# Nanobody variants against a PqqD family protein

The target is a PqqD family protein from Thermoproteota.

Target sequence: MSEECRKYVIRVGDKEIFLGPDVMRVLHEYLHRPMSLEELARRLGLETWEEAYEVVKKVPAWALWTPLTMWILRLKKEGCISESEAAEA

Starting nanobody, numbered sequentially along its chain: QLQLVESGGGLVQAGGSMRLSCAASGTGPIYSMGWHRQAPGKQRELVAKINRLVSSYDDSVKGRFTISRDNTKNTVYLQMNSLKVEDTAVYYCAATTEEDRDTLYWGQGTQVTVSS

Structure prediction before any mutation:
Amino acid sequence: MSEECRKYVIRVGDKEIFLGPDVMRVLHEYLHRPMSLEELARRLGLETWEEAYEVVKKVPAWALWTPLTMWILRLKKEGCISESEAAEA
Amino acid sequence: QLQLVESGGGLVQAGGSMRLSCAASGTGPIYSMGWHRQAPGKQRELVAKINRLVSSYDDSVKGRFTISRDNTKNTVYLQMNSLKVEDTAVYYCAATTEEDRDTLYWGQGTQVTVSS
């Protein structure tokens, strides 16, 4: 991952989460459907609900307000995901 | 049962880069994948791990190594940049399944040698 793309990485303790298409899809589901913090942790691969809560607090609101299709295009344009990753998303 | 096959190791100059790959095959959904390494005379140590969408790294490799996963191929990658002689080791792919997150499955290992 290039240095410019590290701005899309969230840190929770010693763990890192890249705000790619899959993460943002899960976060959009969390925002729009009933999902506990425990289930969010499970979906992301975190160990505790407290870690999931930290993710929710640390993701910028403008990223969450960005439609997923536009987020994917931003990442692709900046070279942070491949064209095949963008097409799959 | 999982089978893990590593590739991509070899010889590289200090300061160089190398990418390791590990493909998993077998039954059941994979929970985590990761890389461990073992230098001569040392114990095997965790280098990087990815659990679904979250990664973690040993302090000695943070900022230099990046773990990633291709969900369509059940393949994990380790991009190693700014390599140092002390990164010389046998690198092992490891994985766990959703059904038993406490049992690690191991690859056979791939040698990484960093020359000065």

All structures and binding outcomes here come from computation, and none from measurement.

## Step 1

Q: What do the replacements R52K and S56Q do in the binder's CDR2 region?

A: The pair scores above the starting design and becomes the baseline. Lys52 keeps arginine's hydrogen bond to the backbone of target Arg42 and its contact with Gly45, but leaves Leu44. Where serine touched only target Lys15, the longer Gln56 also reaches Asp14 and hydrogen bonds to it. That bond may explain the gain, though neither replacement is tested alone.

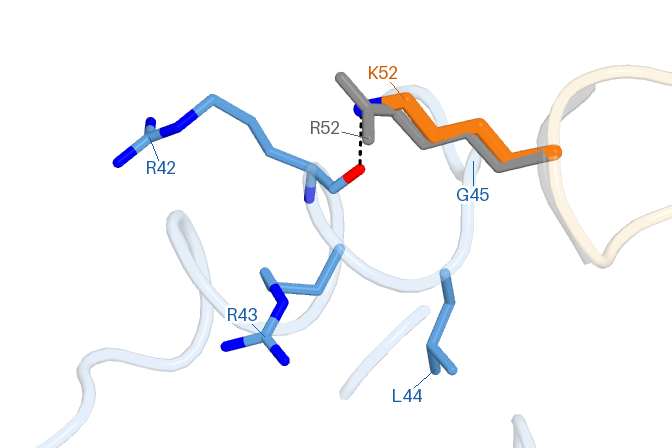
R52K, with the old side chain gray, the new one orange and target residues Arg42 to Gly45 blue. Throughout, dashed lines are the polar contacts of just the one model drawn; the text counts only contacts that most of the models share.

## Step 2

Q: How does the binder respond to L53F with V54I?

A: It is predicted to bind more weakly, so the baseline stands. Phe53 keeps leucine's contacts with target Asp22, Val23 and Leu44 and adds Arg43, but lacks the backbone hydrogen bond to Leu44. Ile54 retains target Lys15 and Ile17 while losing Leu44, Gly45 and Leu46. Binder residues 51 and 52 lose hydrogen bonds too, suggesting that the combined bulk displaces this part of CDR2.

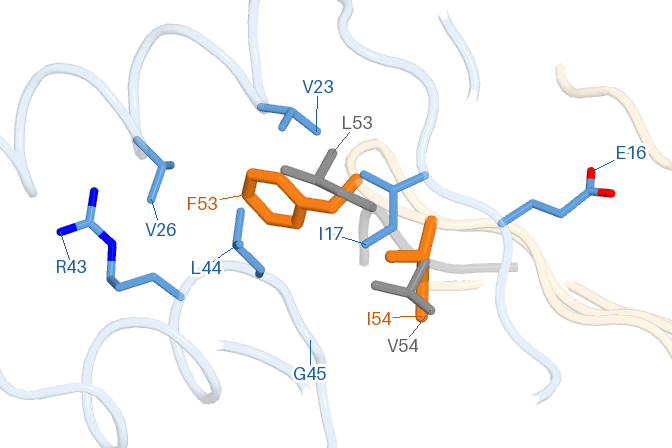
L53F and V54I near target Ile17, Val23, Arg43 and Leu44.

## Step 3

Q: What happens with N51V?

A: Predicted binding tightens, and Val51 joins the baseline. Asparagine both touched target Gly45 and hydrogen bonded to its backbone, whereas valine only rests against it. Glycine leaves the backbone of this target loop exposed, and a compact nonpolar group may fit that surface better than an amide.

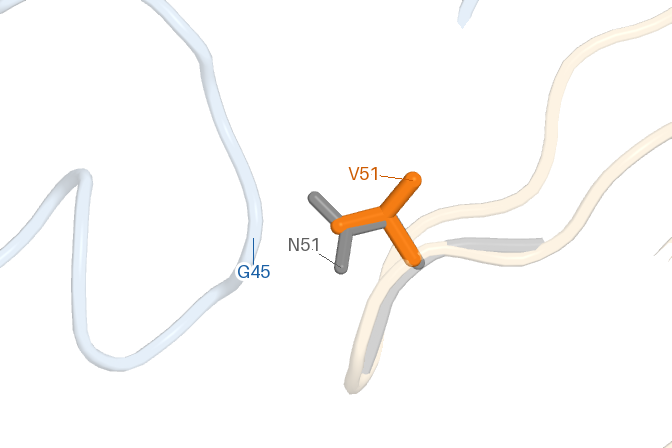
N51V beside target Gly45.

## Step 4

Q: Does S55K make a difference?

A: It scores about level with the baseline and is not kept. Like serine, Lys55 pairs with target Glu16 through a backbone hydrogen bond, which needs no particular side chain. The new charge forms no salt bridge, and a bond from binder Gly63 to target Arg6 disappears without evident cost.

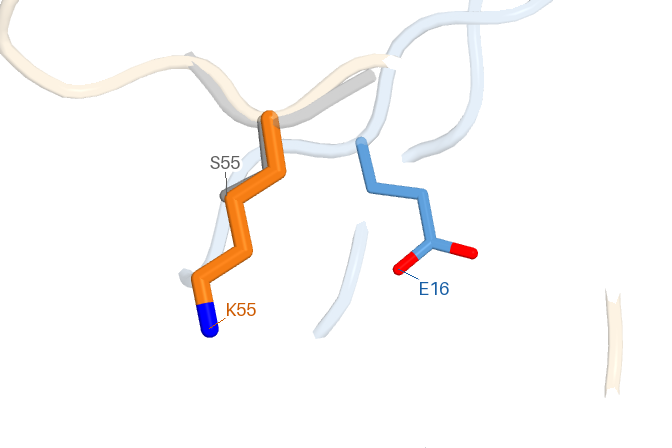
S55K beside target Glu16.

## Step 5

Q: What comes of pairing L53F with S55L?

A: This variant scores above the baseline and replaces it. Phe53 lies against target Asp22, Val23 and Leu44, this time preserving the backbone bond to Leu44, and Leu55 maintains the one to Glu16. Binder Lys52 trades its bond to target Arg42 for contact with Leu44, which binder Val54 no longer touches, and the Gly63 bond to target Arg6 goes.

The ring may fill the patch between the target's helices more fully, although Leu55 could also contribute. The result casts suspicion on Ile54 in step 2.

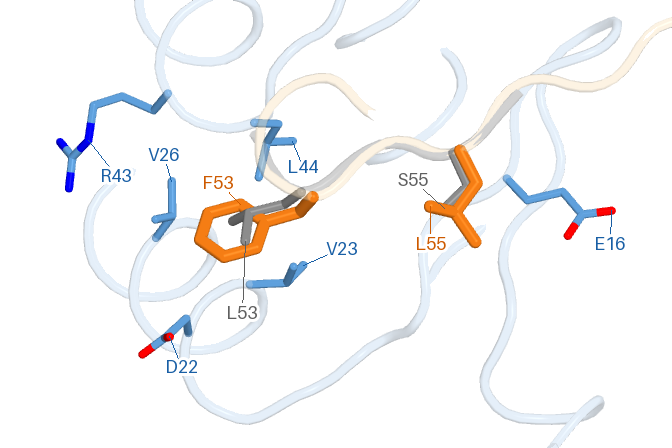
L53F and S55L with target Glu16, Asp22, Val23 and Leu44.

## Step 6

Q: How do F53R and Y57V fare together?

A: They score far below the baseline and are dropped. Arg53 forms salt bridges with target Asp22 and Glu85 and a backbone bond with Phe18, but gives up Leu44. Tyr57 lay against target Glu16 and bonded to the Asp14 backbone, while Val57 only grazes Asp14. The new charge pairs, including one between binder Lys49 and target Glu47, apparently cannot offset these losses.

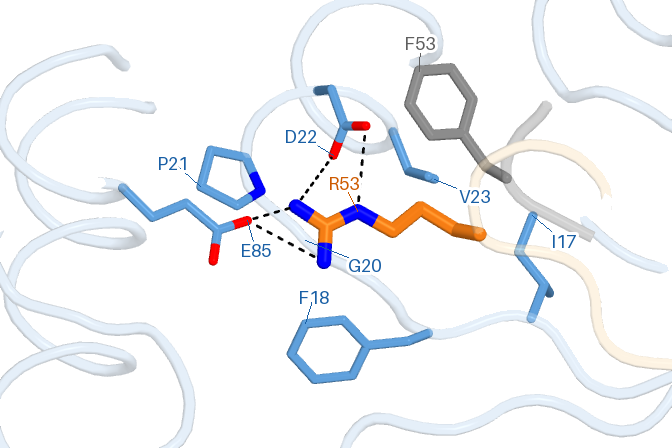
F53R among target Phe18, Asp22, Val23 and Glu85.

## Step 7

Q: What is the effect of V51T with F53Y?

A: Modelled binding is weaker, and the baseline is unchanged. Thr51 still touches target Gly45, and Tyr53 reproduces phenylalanine's contacts, yet binder Tyr57 loses its hold on target Asp14 and Glu16. Each replacement adds a hydroxyl that may be costly to bury, but the local contacts do not show which is responsible.

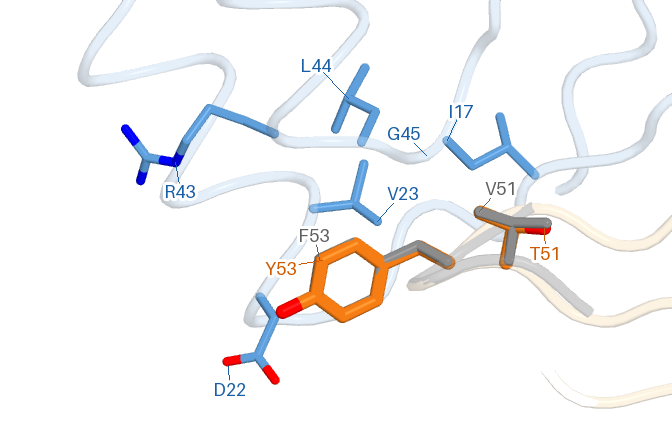
V51T and F53Y near target Asp22, Val23, Leu44 and Gly45.

## Step 8

Q: Where does Q56Y leave the design?

A: It scores below the baseline, so glutamine stays. Tyr56 touches target Asp14 without hydrogen bonding to it and loses Lys15. The backbone bond from binder Tyr57 to Asp14 also goes. A flexible amide seems to suit this polar spot better than a rigid ring.

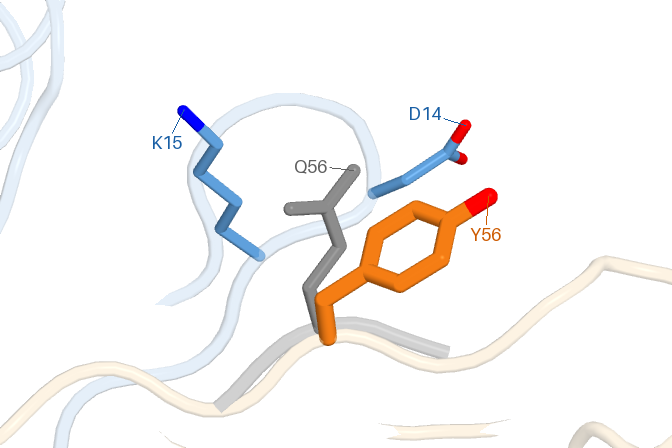
Q56Y beside target Asp14 and Lys15.

## Step 9

Q: What follows from F53I and L55N?

A: The binder is predicted to bind far more weakly, and neither replacement is kept. It cannot be placed reliably on the target, so the fate of the backbone bonds to target Leu44 and Glu16 is unknown. Isoleucine may fit the ring's site poorly, or asparagine may disfavor strand pairing, but both ideas are conjecture.

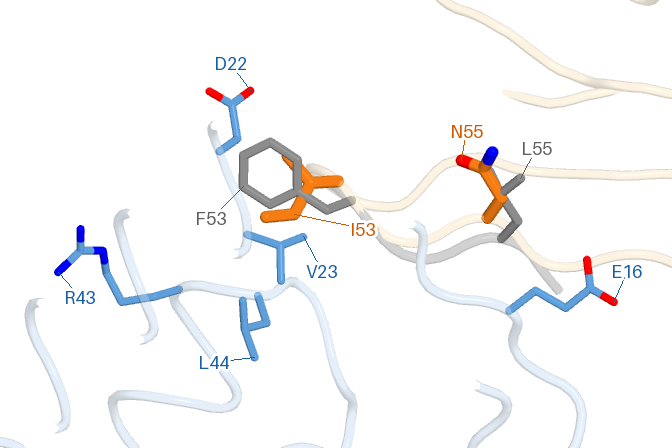
F53I and L55N with target Glu16, Asp22, Val23 and Leu44.

## Step 10

Q: How does K52Y with Q56H compare with the baseline?

A: It scores far below and is set aside. Tyr52 keeps lysine's contacts with target Leu44 and Gly45 but loses Arg42. His56 only brushes target Asp14 and Lys15, and the hydrogen bonds from binder positions 56 and 57 to Asp14 both vanish. Loosening at both ends of the binding segment may account for the large drop.

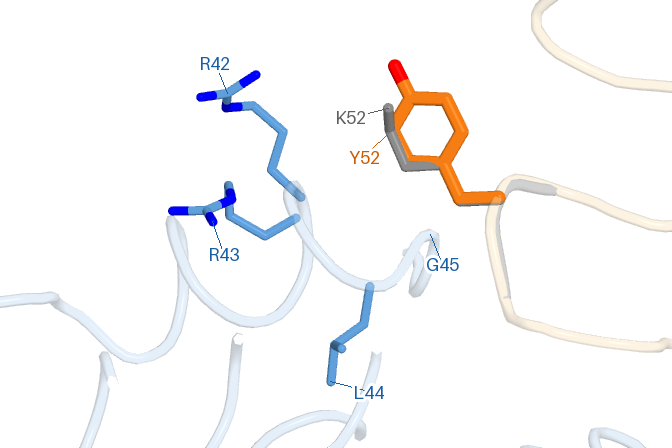
K52Y alongside target Arg42, Leu44 and Gly45.

## Step 11

Q: What do V51A and L55K change?

A: Predicted binding is about the same, and the baseline stays. Ala51 only skims target Leu44 and Gly45, where valine sat against Gly45. Lys55 preserves the backbone bond to target Glu16, and binder Lys49 gains a salt bridge to target Glu47. Both positions may be tolerant, or small gains and losses may cancel.

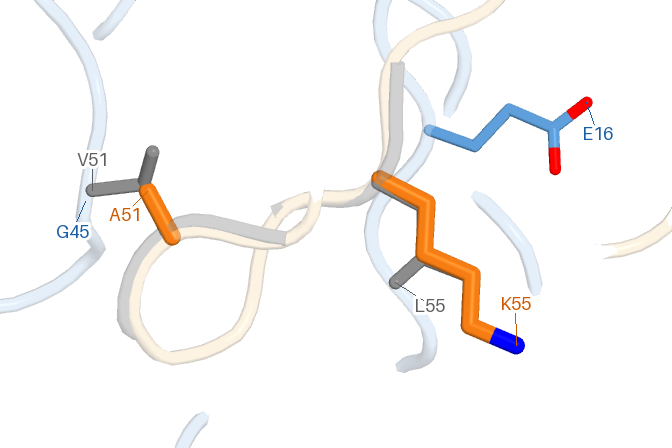
V51A and L55K with target Gly45 and Glu16.

## Step 12

Q: What does F53R do by itself?

A: It scores below the baseline and is not adopted. Arginine again exchanges target Leu44 for Phe18 and bridges to Asp22 and Glu85. Binder Lys49 pairs with target Glu47, while binder Tyr57 loses target Asp14 and Glu16. Exposed salt bridges compete with water and may be worth less than the ring's packing. The larger drop in step 6 suggests that Y57V adds its own cost.

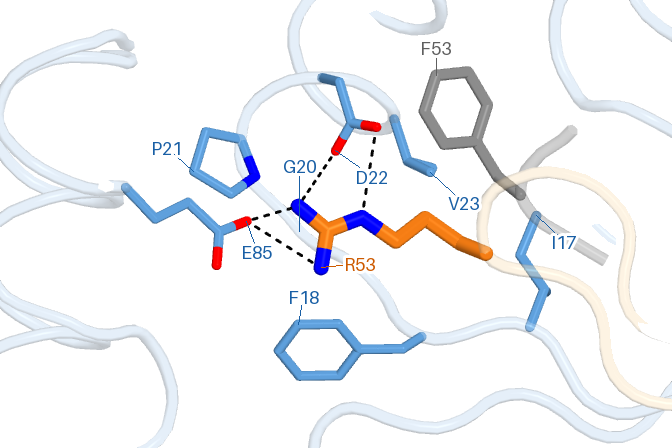
F53R near target Phe18, Asp22, Val23 and Glu85.

## Step 13

Q: What is the result of F53G with L55A?

A: Expected binding is far weaker, so the baseline holds. No dependable arrangement of the complex emerges, leaving no new contacts to compare. Glycine removes the side chain that covered target Val23 and Leu44 and makes the backbone more flexible, which is a plausible cause, though Ala55 may share the blame.

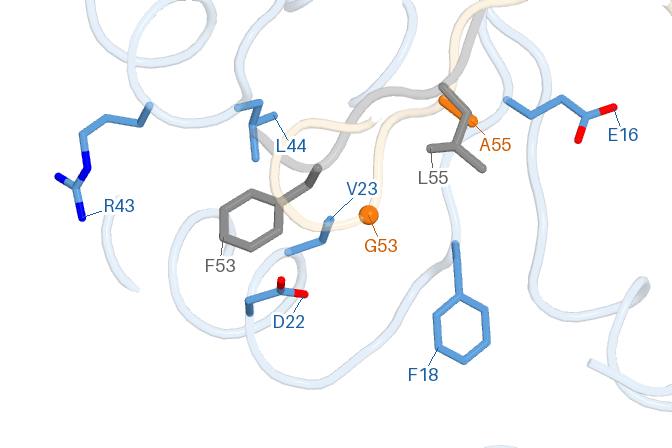
F53G and L55A with target Glu16, Phe18, Val23 and Leu44.

## Step 14

Q: How does the design take V54Y?

A: It scores far below the baseline, and valine stays. Tyr54 retains target Lys15, Gly45 and Leu46, adds Ile17 and hydrogen bonds to the Gly45 backbone. However, binder Val51 loses target Gly45, and binder Lys52 loses both Leu44 and Gly45. The large ring seems to gain its own contacts by wedging its neighbors away.

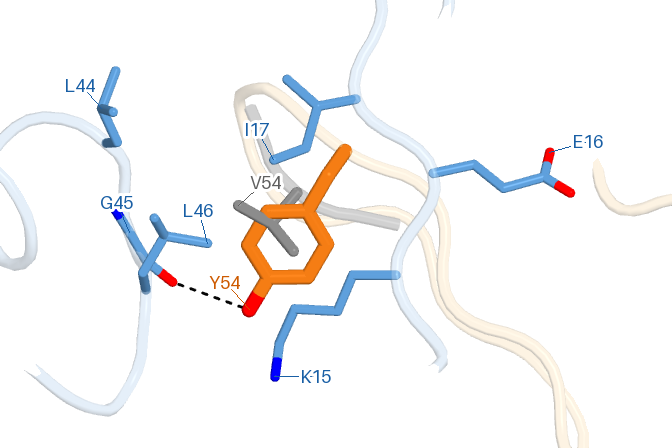
V54Y among target Lys15, Ile17, Gly45 and Leu46.

## Step 15

Q: What about Q56H alone?

A: The variant is predicted to bind more weakly and is not carried forward. His56 touches target Lys15 but loses Asp14, and binder Tyr57 loses its backbone bond to that aspartate. As with tyrosine in step 8, a ring appears unable to reproduce glutamine's hydrogen bonding geometry.

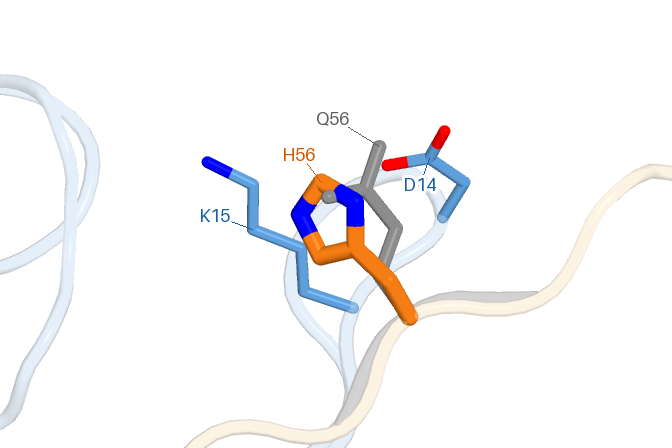
Q56H next to target Asp14 and Lys15.

## Step 16

Q: What happens when V54Y is combined with Q56R?

A: The pair scores far below the baseline and is discarded. The modelled complex is too uncertain to show whether Arg56 pairs with target Asp14, glutamine's former partner. V54Y alone already causes a large drop, so arginine's own effect cannot be read from this step.

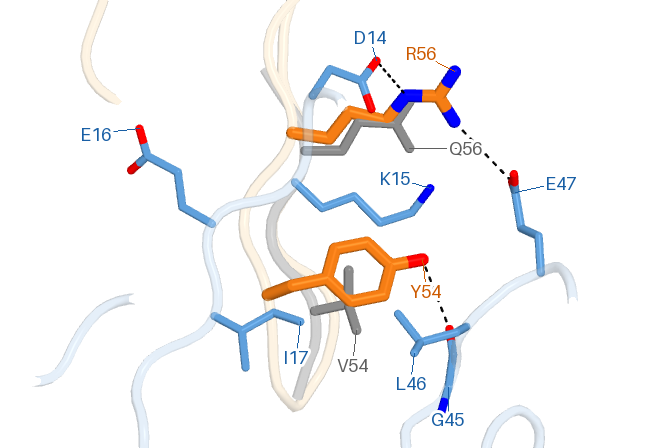
V54Y and Q56R with target Asp14, Lys15, Ile17 and Leu46.

## Step 17

Q: How does K52Y perform on its own?

A: It scores roughly even with the baseline, which keeps lysine. Tyr52 holds on to target Leu44 and Gly45 and gives up Arg42, so that contact seems dispensable here. Yet together with Q56H in step 10, the loss exceeds that of Q56H alone. A replacement that is harmless by itself may become costly once another anchor is weakened.

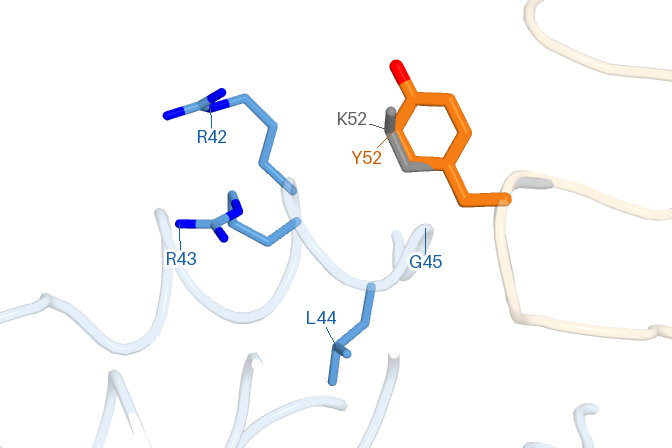
K52Y near target Arg42, Arg43, Leu44 and Gly45.

## The best design and what the target favors

The best design is the one from step 5, carrying N51V, R52K, L53F, S55L and S56Q. It scores far above the start, and its interface is predicted with confidence.

Final sequence: QLQLVESGGGLVQAGGSMRLSCAASGTGPIYSMGWHRQAPGKQRELVAKIVKFVLQYDDSVKGRFTISRDNTKNTVYLQMNSLKVEDTAVYYCAATTEEDRDTLYWGQGTQVTVSS

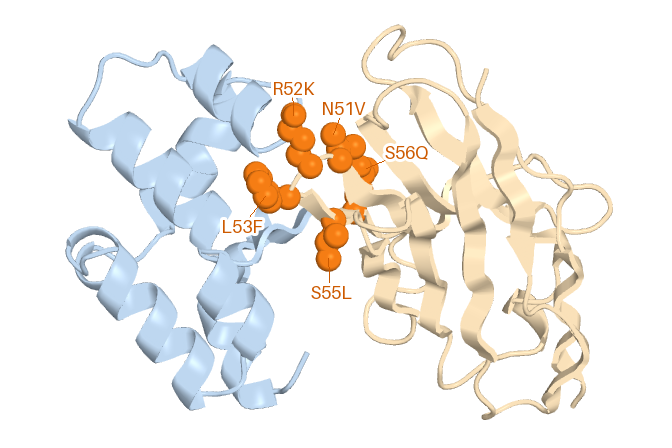
The whole final complex, with the target pale blue, the binder pale orange and side chains that differ from the start as orange spheres.

The predictions favor an interface carried by binder residues 51 to 57, with backbone hydrogen bonds from positions 53, 55 and 57 to target Leu44, Glu16 and Asp14, respectively. They favor a nonpolar phenylalanine at 53 against target Val23 and Leu44, a compact valine at 54, and glutamine's amide at 56 for target Asp14. Tyr57, lying on target Glu16, also appears worth keeping.

The other positions allow more choice. Small nonpolar side chains suit 51, lysine or tyrosine serves at 52, and 55 accepts leucine or lysine, probably because it engages the target through its backbone.

The predictions argue against extra bulk at 54, rings at 56 and arginine at 53. Tyrosine, isoleucine and glycine at 53 are also suspect, though each appears only alongside another replacement. A new hydrogen bond or salt bridge tends not to improve predicted binding when neighboring residues lose their grip in exchange.